# Tuning a nanobody against an antibiotic biosynthesis monooxygenase

The target was an antibiotic biosynthesis monooxygenase from a Geodermatophilaceae bacterium.

Target sequence: MIIVLAQASARPEHRDALAEALTRASVTSRNDPGCLAYSFHSDVEDANAFTSIERWENREDLDAHLATPHVAELIGGLQGKVTGPPVITVYEVSSSSVVG

Starting nanobody, numbered sequentially along the chain: EVQLVESGGGLVQPGGSLRLSCAASGFDESLIVMAWFRQAPGKEREGVSGINLKNGKTYYADSVKGRFTISSDNAKNTVYLQMNSLRPEDTAVYYCARGLLVVGGILNPNYVWYWGKGTLVTVSS

Predicted structure:
């Protein structure tokens, strides 16, 4: 199982447009094979800061997702709307359990 | 902010060689790919070669495999493209690119964050 965090900060004048694009990207991404969970979150201390929290079955499914036209269009459309390149971090999960 | 400066373009006869350089100034650690794209007159910009700066993995378009070699000098923040056995169809403006990732071995311009201004390579008798 793979966890992905994708982080980007909107330029203030583009924040709402970016939030809409990220909402659509989340809906589309949940339909990609191997997607177990996908959502974008706004930072409560910085409304311009967005983080995705994603879970993928395996690395192959994540790579296939990243190769789709809809991801390429999302990434290509970020320039000018964000303060810098997105940071995308992949975590390979060795184990997980519910606290208790 | 990243700035990319290409050099090494020029006129060369078919079968000749050129070595392109791309010097990067400014750095963003999330942009781990350096690549070369090219654009011939009247055609779309296409990926030529790329390198992952973290792990050294290299990528080549089928049209240049065995003829072109990409390399990096991380101490100088510079990427090179050695182009051998040049053909007239290699004539194009070559652009250095800095990007987020390469997927499926394919260099997609939508993942490029910074572009250089380009250097012209002309292969002609």
């Amino acid at each position: 199982m793979i966890i992905v965090l994708a982080q980007a900060s909107a330029r203030p004048e583009h924040r709402d447009a970016l939030a809409e694009a990220l909402t659509r990207a989340s809906v589309t991404s949940r339909n990609d094979p191997g997607c177990l969970a996908y959502s974008f979150h706004s930072d409560v201390e910085d409304a311009n800061a967005f983080t995705s929290i994603e879970r993928w079955e395996n690395r192959e499914d994540l790579d296939a997702h990243l190769a789709t036209p809809h991801v390429a269009e999302l990434i290509g459309g970020l320039q000018g709307k964000v303060t810098g390149p997105p940071v995308i971090t992949v975590y390979e999960v060795s184990s997980s359990s519910v606290v208790g | 902010e990243v700035q990319l400066v290409e050099s090494g373009g020029g006129l060369v006869q078919p079968g000749g060689s050129l070595r392109l350089s791309c010097a990067a100034s400014g750095f963003d650690e999330s942009l781990i790919v350096m690549a070369w794209f090219r654009q011939a007159p009247g055609k779309e910009r296409e990926g030529v070669s790329g390198i992952n700066l973290k792990n050294g993995k290299t990528y080549y378009a089928d049209s240049v495999k065995g003829r072109f070699t990409i390399s990096s000098d991380n101490a100088k923040n510079t990427v090179y493209l050695q182009m051998n056995s040049l053909r007239p169809e290699d004539t194009a403006v070559y652009y250095c690119a800095r990007g987020l990732l390469v997927v499926g071995g394919i260099l997609n311009p939508n993942y490029v964050w910074y572009w250089g201004k380009g250097t012209l390579v002309t292969v002609s008798s």

All structures and binding effects described here were computed, not measured.

## Design 1: Leu101 and Asn110

The nanobody's CDR3 loop took two mutations, leucine 101 to tryptophan and asparagine 110 to aspartate. Leu101 had rested on the target's Leu66, while Asn110 lay against its Ala72 and Gly76 and hydrogen-bonded to the Ala72 backbone.

Predicted binding was reduced. Trp101 reached further, adding the target's Ile75 and Ile88, but Asp110 kept only its packing on Ala72, and the nanobody's Trp113 lost a backbone hydrogen bond to target Gln79. Aspartate cannot donate a hydrogen bond as asparagine does, which may have outweighed the added contact.

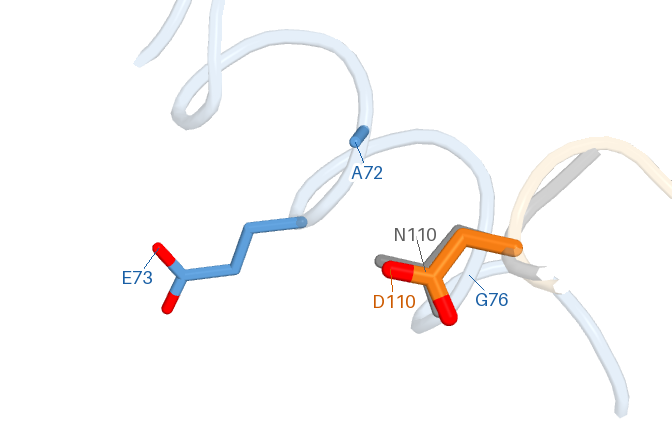
Asparagine 110 to aspartate near Ala72, Glu73 and Gly76, with the old side chain gray, the new one orange and the target blue. Only one of the repeated predictions is pictured each time, with dashes for its possible hydrogen bonds; a bond that most other predictions lack is treated as absent in the text.

## Design 2: Leu31 and Asn110

Back on the starting sequence, the mutations were leucine 31 to aspartate, in CDR1, and asparagine 110 to phenylalanine. Leu31 had touched the target's Pro85.

The nanobody became far less likely to bind, by the model, and had no reliable placement. A charge beside proline or a bulky ring against the Ala72 helix could each have been responsible.

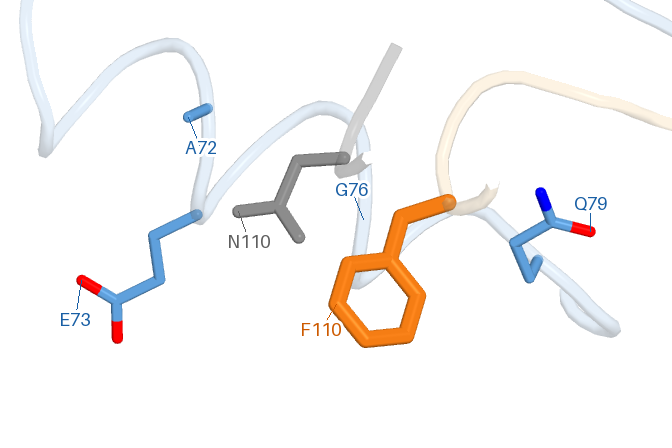
Asparagine 110 to phenylalanine beside target Ala72, Glu73, Gly76 and Gln79.

## Design 3: Ser30 and Tyr111

Next came serine 30 to aspartate and tyrosine 111 to valine. Ser30 had sat against Val87 on a target strand. Tyr111 had covered the target's helical Ala72 and Ile75 and hydrogen-bonded to its Leu66 backbone.

The modelled interaction got weaker. Both replacements kept their packing partners, but the tyrosine's hydrogen bond vanished, along with those from the nanobody's Asn110 and Trp113. Valine may have been too small to hold the loop in place.

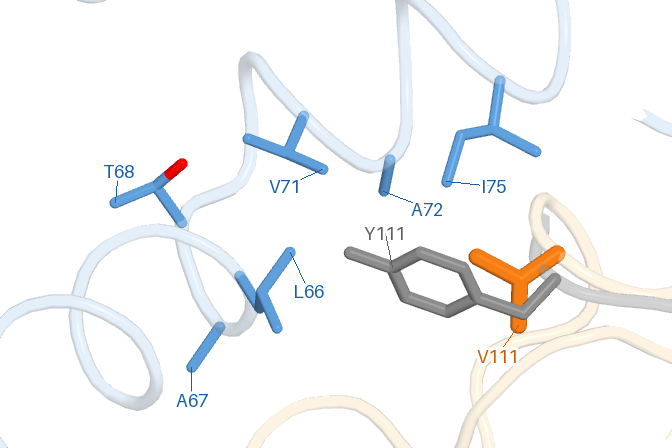
Tyrosine 111 to valine among target Leu66, Val71, Ala72 and Ile75.

## Design 4: Asn108 and Tyr111

This design combined asparagine 108 to glutamate with tyrosine 111 to arginine. Unlike the tyrosine, Asn108 had only grazed the target's Ala72.

Predicted binding fell sharply, and no dependable complex emerged. Arginine probably suited the nonpolar surface around target Ile75 poorly, though the glutamate may have contributed.

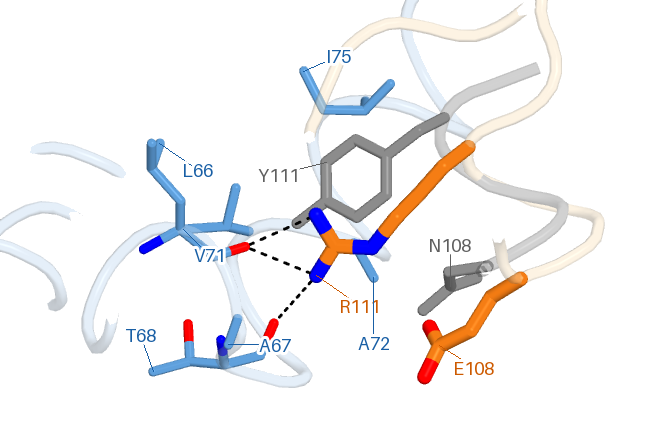
Tyrosine 111 to arginine and asparagine 108 to glutamate, with target Leu66, Ala72 and Ile75.

## Design 5: Ser30 and Tyr114

The mutations were serine 30 to tyrosine, at the contact with target Val87, and tyrosine 114 to arginine, at a CDR3 position with no lasting target contact.

Predicted binding was essentially unchanged. Tyr30 still met Val87 and Arg114 stayed out of the interface, so the larger ring apparently found nothing more to grip.

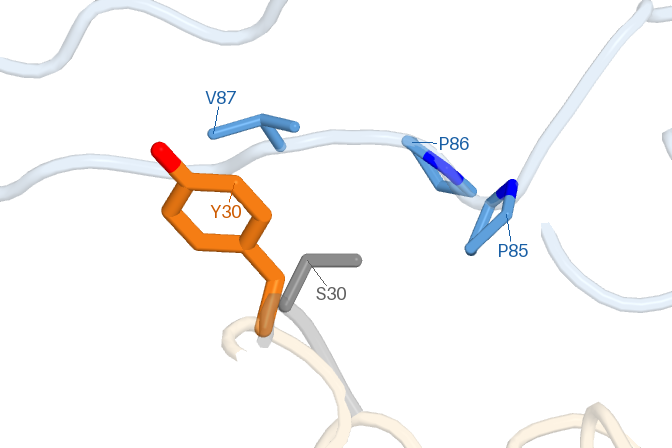
Serine 30 to tyrosine next to target Pro85, Pro86 and Val87.

## Design 6: Asp28 and Tyr111

Aspartate 28 to proline was paired with tyrosine 111 to glutamine. Asp28, in CDR1, had leaned on the target's Pro85.

The modelled interaction got much weaker. Pro28 lost touch with the target. Gln111 still met target Ala72 and Ile75, but the hydrogen bonds from nanobody positions 110, 111 and 113 disappeared, as did Asn110's contact with target Gly76. A flexible polar chain was probably a poor substitute for the ring, and proline may also have distorted CDR1.

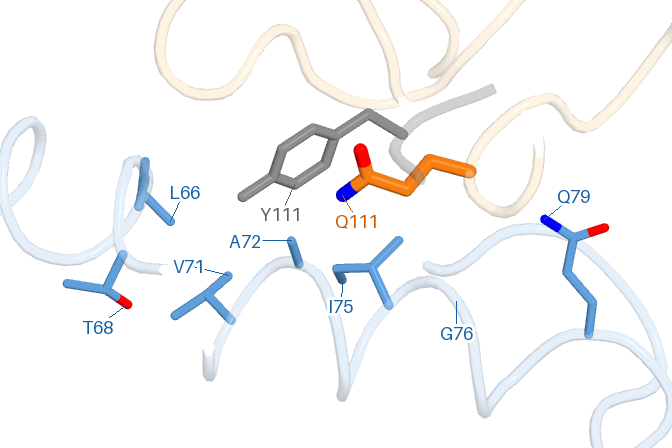
Tyrosine 111 to glutamine near target Leu66, Val71, Ala72 and Ile75.

## Design 7: Asn55 and Trp113

Here the mutations were asparagine 55 to aspartate and tryptophan 113 to phenylalanine. Asn55, in CDR2, had made no steady contact. Trp113 had spread across the target's Leu78, Gln79, Val82, Gly84, Pro85 and Pro86, with a backbone hydrogen bond to Gln79.

The nanobody was about as likely to bind as before, by the model. Asp55 remained uninvolved. Phe113 lost the hydrogen bond and covered a smaller patch, the target's Ile75, Gln79, Pro85 and Pro86, suggesting that a smaller aromatic ring could do much the same job.

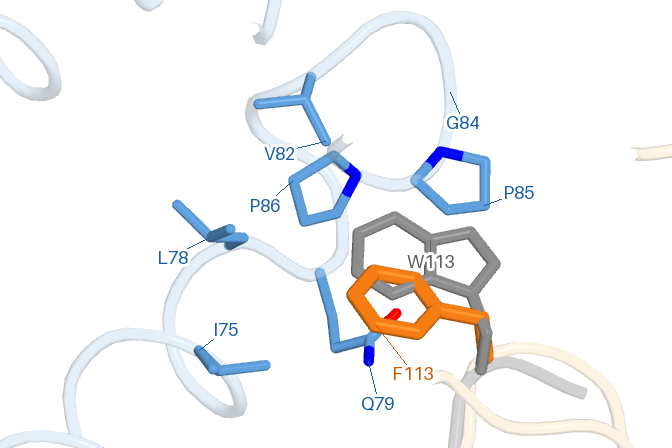
Tryptophan 113 to phenylalanine against target Ile75, Leu78, Gln79, Val82, Pro85 and Pro86.

## Design 8: Leu100 and Asn110

Leucine 100 to isoleucine came with asparagine 110 to arginine. Leu100 had packed against the target's Pro86, and Asn110 against its Ala72 and Gly76.

The pair was predicted to weaken binding. Ile100 kept its contact, but Arg110 touched only Gly76 and made no hydrogen bond, while the nanobody's Leu101 came off target Leu66. Arginine was perhaps too long to sit where the compact amide had.

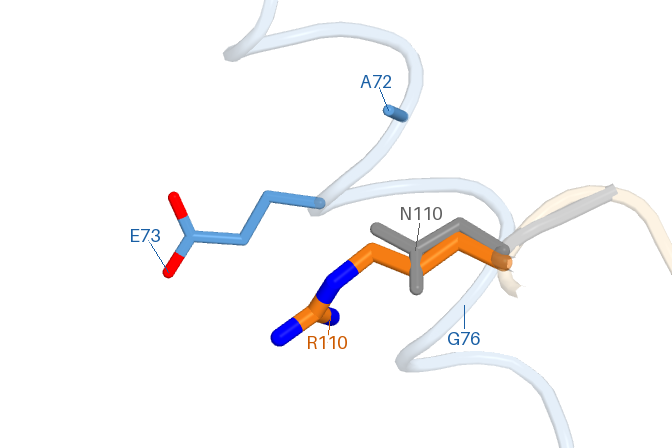
Asparagine 110 to arginine beside target Ala72, Glu73 and Gly76.

## Design 9: Asn110 and Tyr111

Two neighbors that had both gripped the target's Ala72 changed together: asparagine 110 to aspartate and tyrosine 111 to glycine.

Predicted binding was greatly reduced, with no trustworthy bound arrangement. Asp110 had done less apparent harm in design 1, so deleting the ring, and loosening the loop with glycine, probably added to the loss.

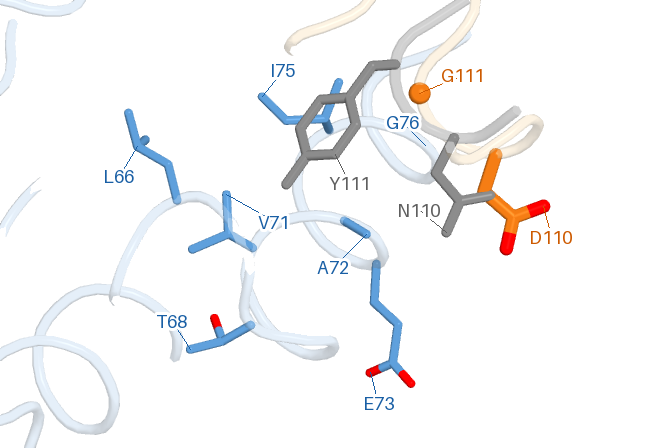
Asparagine 110 to aspartate and tyrosine 111 to glycine, with target Leu66, Ala72, Ile75 and Gly76.

## Design 10: Leu101 and Tyr111

The mutations were leucine 101 to phenylalanine and tyrosine 111 to phenylalanine. Both old residues had engaged the target's Leu66, one by packing and the other by a hydrogen bond.

The modelled interaction got stronger, and this became the working design. Phe101 stayed on Leu66, and Phe111 kept target Ala72 and Ile75 while giving up the hydrogen bond. That bond was evidently dispensable. Nonpolar rings likely suited this greasy surface, though the credit could not be divided between them.

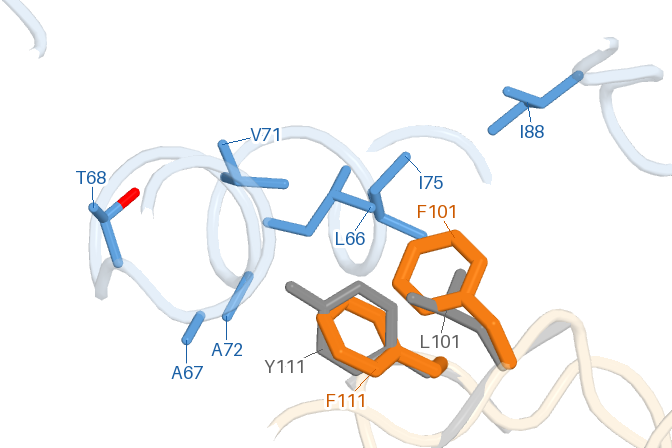
Tyrosine 111 to phenylalanine and leucine 101 to phenylalanine, with target Leu66, Ala72, Ile75 and Ile88.

## Design 11: Asp28 and Gly104

The working design received aspartate 28 to glutamate, at the contact with target Pro85, and glycine 104 to arginine, at a CDR3 position that had no regular partner.

Predicted binding was improved, and both mutations were carried forward. Glu28 remained on Pro85, while Arg104 made a new contact with the target's Ala64. Its positive charge may also have complemented the target's nearby Glu60 and Asp63, although no salt bridge appeared.

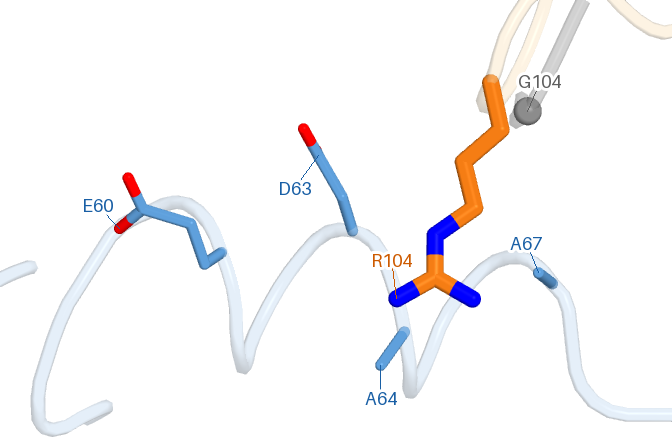
Glycine 104 to arginine near target Glu60, Asp63, Ala64 and Ala67.

## Design 12: Val103 and Ile106

Next were valine 103 to alanine and isoleucine 106 to valine. In the working design, Val103 had touched the target's Asp63, Leu66 and Ala67, whereas Ile106 had no consistent contact.

This nanobody was more likely to bind, by the model, and became the working design. Ala103 kept Leu66 and Ala67 but released Asp63, and Val106 stayed clear. The nanobody's Arg104 now also reached target Ala67, so a smaller neighbor may have let it settle against the helix.

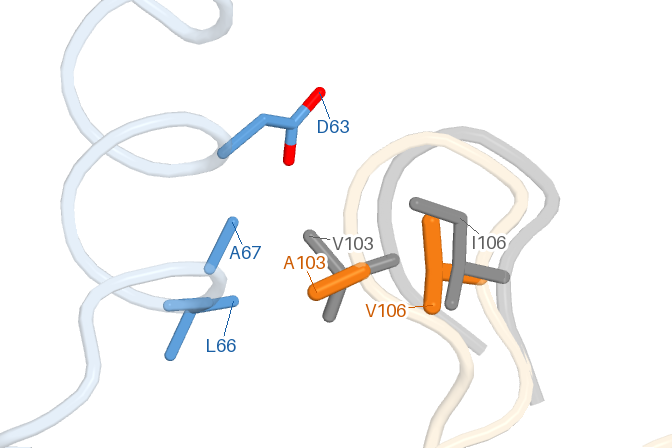
Valine 103 to alanine and isoleucine 106 to valine, with target Asp63, Leu66 and Ala67.

## Design 13: Ser30 and Phe111

This design tried serine 30 to threonine and phenylalanine 111 to methionine. By now Ser30 hydrogen-bonded to the target's Pro86 backbone as well as touching Val87, and Phe111 covered target Val71, Ala72 and Ile75.

Predicted binding was reduced. Thr30 lost the hydrogen bond and Met111 lost Val71. As with valine earlier, being hydrophobic seemed insufficient at position 111 without a ring's broad face.

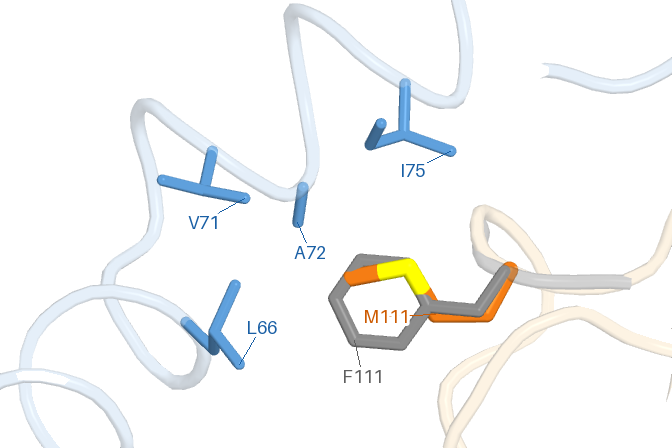
Phenylalanine 111 to methionine beside target Leu66, Val71, Ala72 and Ile75.

## Design 14: Ser30 and Arg104

Serine 30 to aspartate returned, this time with arginine 104 to lysine. Arg104 had lain along the target's Ala64 and Ala67.

The mutations were predicted to weaken binding. Lys104 retained both contacts and added target Asp63, but Asp30 left Pro86 and Val87 entirely. The aspartate was the likelier cause, since it offered no hydrogen-bond donor and put a charge beside a nonpolar strand.

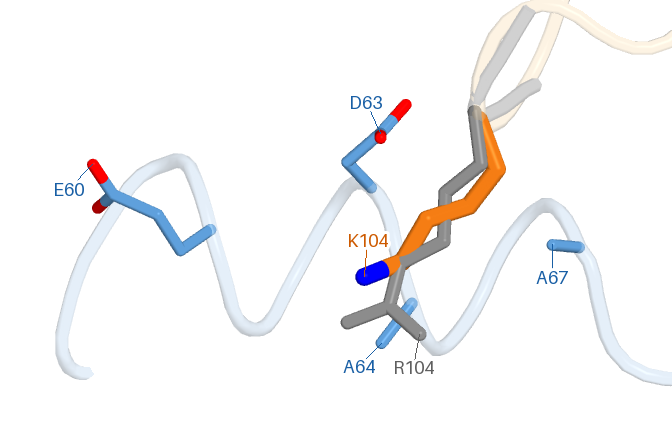
Arginine 104 to lysine near target Glu60, Asp63, Ala64 and Ala67.

## Design 15: Leu100 and Trp113

The mutations were leucine 100 to lysine and tryptophan 113 to glutamate. Both old side chains had touched the target's Pro86, with the tryptophan covering much of the surrounding loop.

The modelled interaction got far weaker, and the nanobody could not be placed with confidence. Charged groups were probably costly to bury against this largely nonpolar patch.

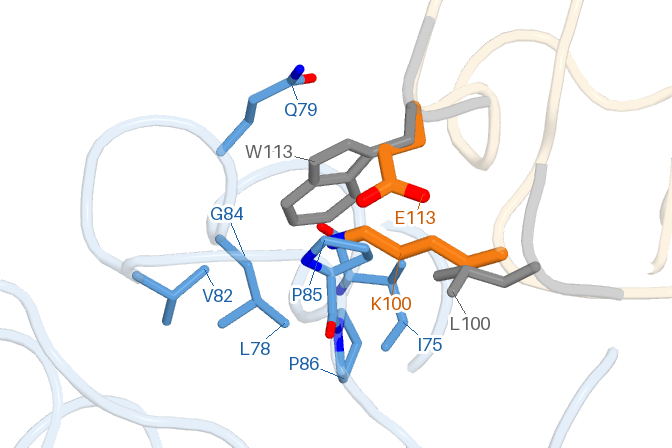
Tryptophan 113 to glutamate and leucine 100 to lysine, laid onto the earlier design's pose near target Leu78, Gln79, Val82, Pro85 and Pro86.

## Design 16: Leu31 and Arg104

Leucine 31 to threonine, at the contact with target Pro85, accompanied arginine 104 to lysine, beside target Ala64 and Ala67.

Predicted binding held about level, and the working design stayed as it was. Both replacements kept those contacts, though the nanobody's Ser30 lost its hydrogen bond. Lysine thus seemed an adequate stand-in, pointing again to Asp30 in design 14, but that lost bond alone probably did not explain the earlier drop.

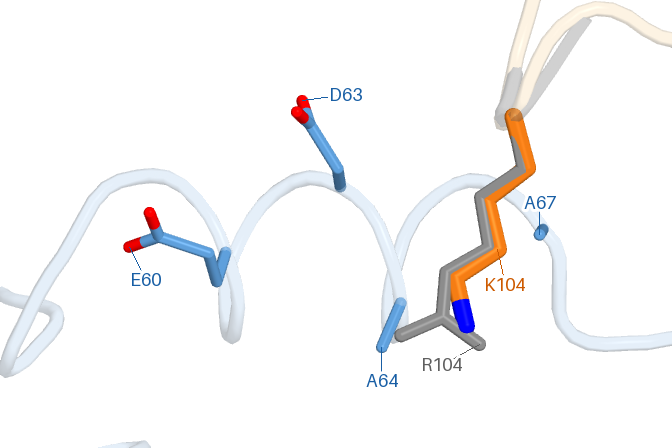
Arginine 104 to lysine alongside target Glu60, Asp63, Ala64 and Ala67.

## Design 17: Leu100 and Arg104

Leucine 100 to lysine, over target Pro86, was combined with arginine 104 to glutamate, over target Ala64 and Ala67.

The nanobody was much less likely to bind, by the model, and no convincing complex formed. Lys100 was shared with design 15, making it a suspect, but Glu104 may also have been repelled by the target's Glu60 and Asp63.

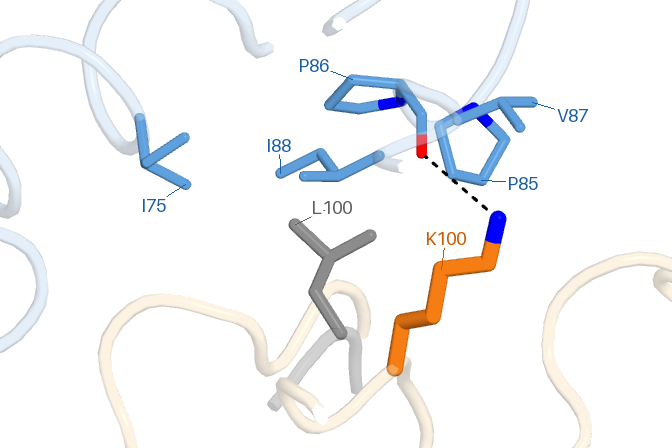
Leucine 100 to lysine near target Ile75, Pro85, Pro86, Val87 and Ile88.

## What this target wants

The best overall was design 12, carrying Glu28, Phe101, Ala103, Arg104, Val106 and Phe111. Its interface was confidently modelled, and its predicted binding was far stronger than the starting nanobody's.

Final sequence: EVQLVESGGGLVQPGGSLRLSCAASGFEESLIVMAWFRQAPGKEREGVSGINLKNGKTYYADSVKGRFTISSDNAKNTVYLQMNSLRPEDTAVYYCARGLFVARGVLNPNFVWYWGKGTLVTVSS

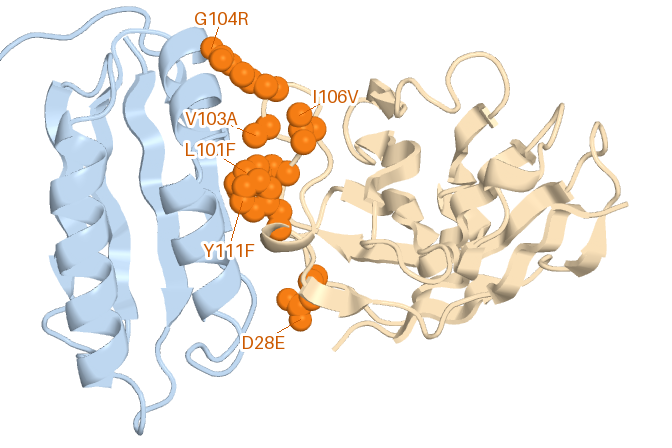
The final complex, with the target pale blue, the nanobody pale orange and the side chains that differ from the start as orange spheres.

Mutations always came in pairs, so single-position preferences remained inferences. The predictions favored nonpolar CDR3 side chains across the target's helical face and proline-rich loop: Phe101 on Leu66 and Ile88, Phe111 on Val71, Ala72 and Ile75, Leu100 on Pro86, and tryptophan or phenylalanine at 113 over Gln79, Pro85 and Pro86.

Around that core, they favored a small Ala103 against target Leu66 and Ala67, arginine or lysine at 104 near the acidic Glu60 and Asp63, and Asn110 bonded to the Ala72 backbone. In CDR1, Glu28 and Leu31 rested on target Pro85 and Ser30 on Val87, with threonine tolerated at 31 and tyrosine at 30.

The predictions argued against losing the ring at 111, replacing Asn110, putting charges at 30, 31, 100 or 113, and placing an acid at 104 or proline at 28.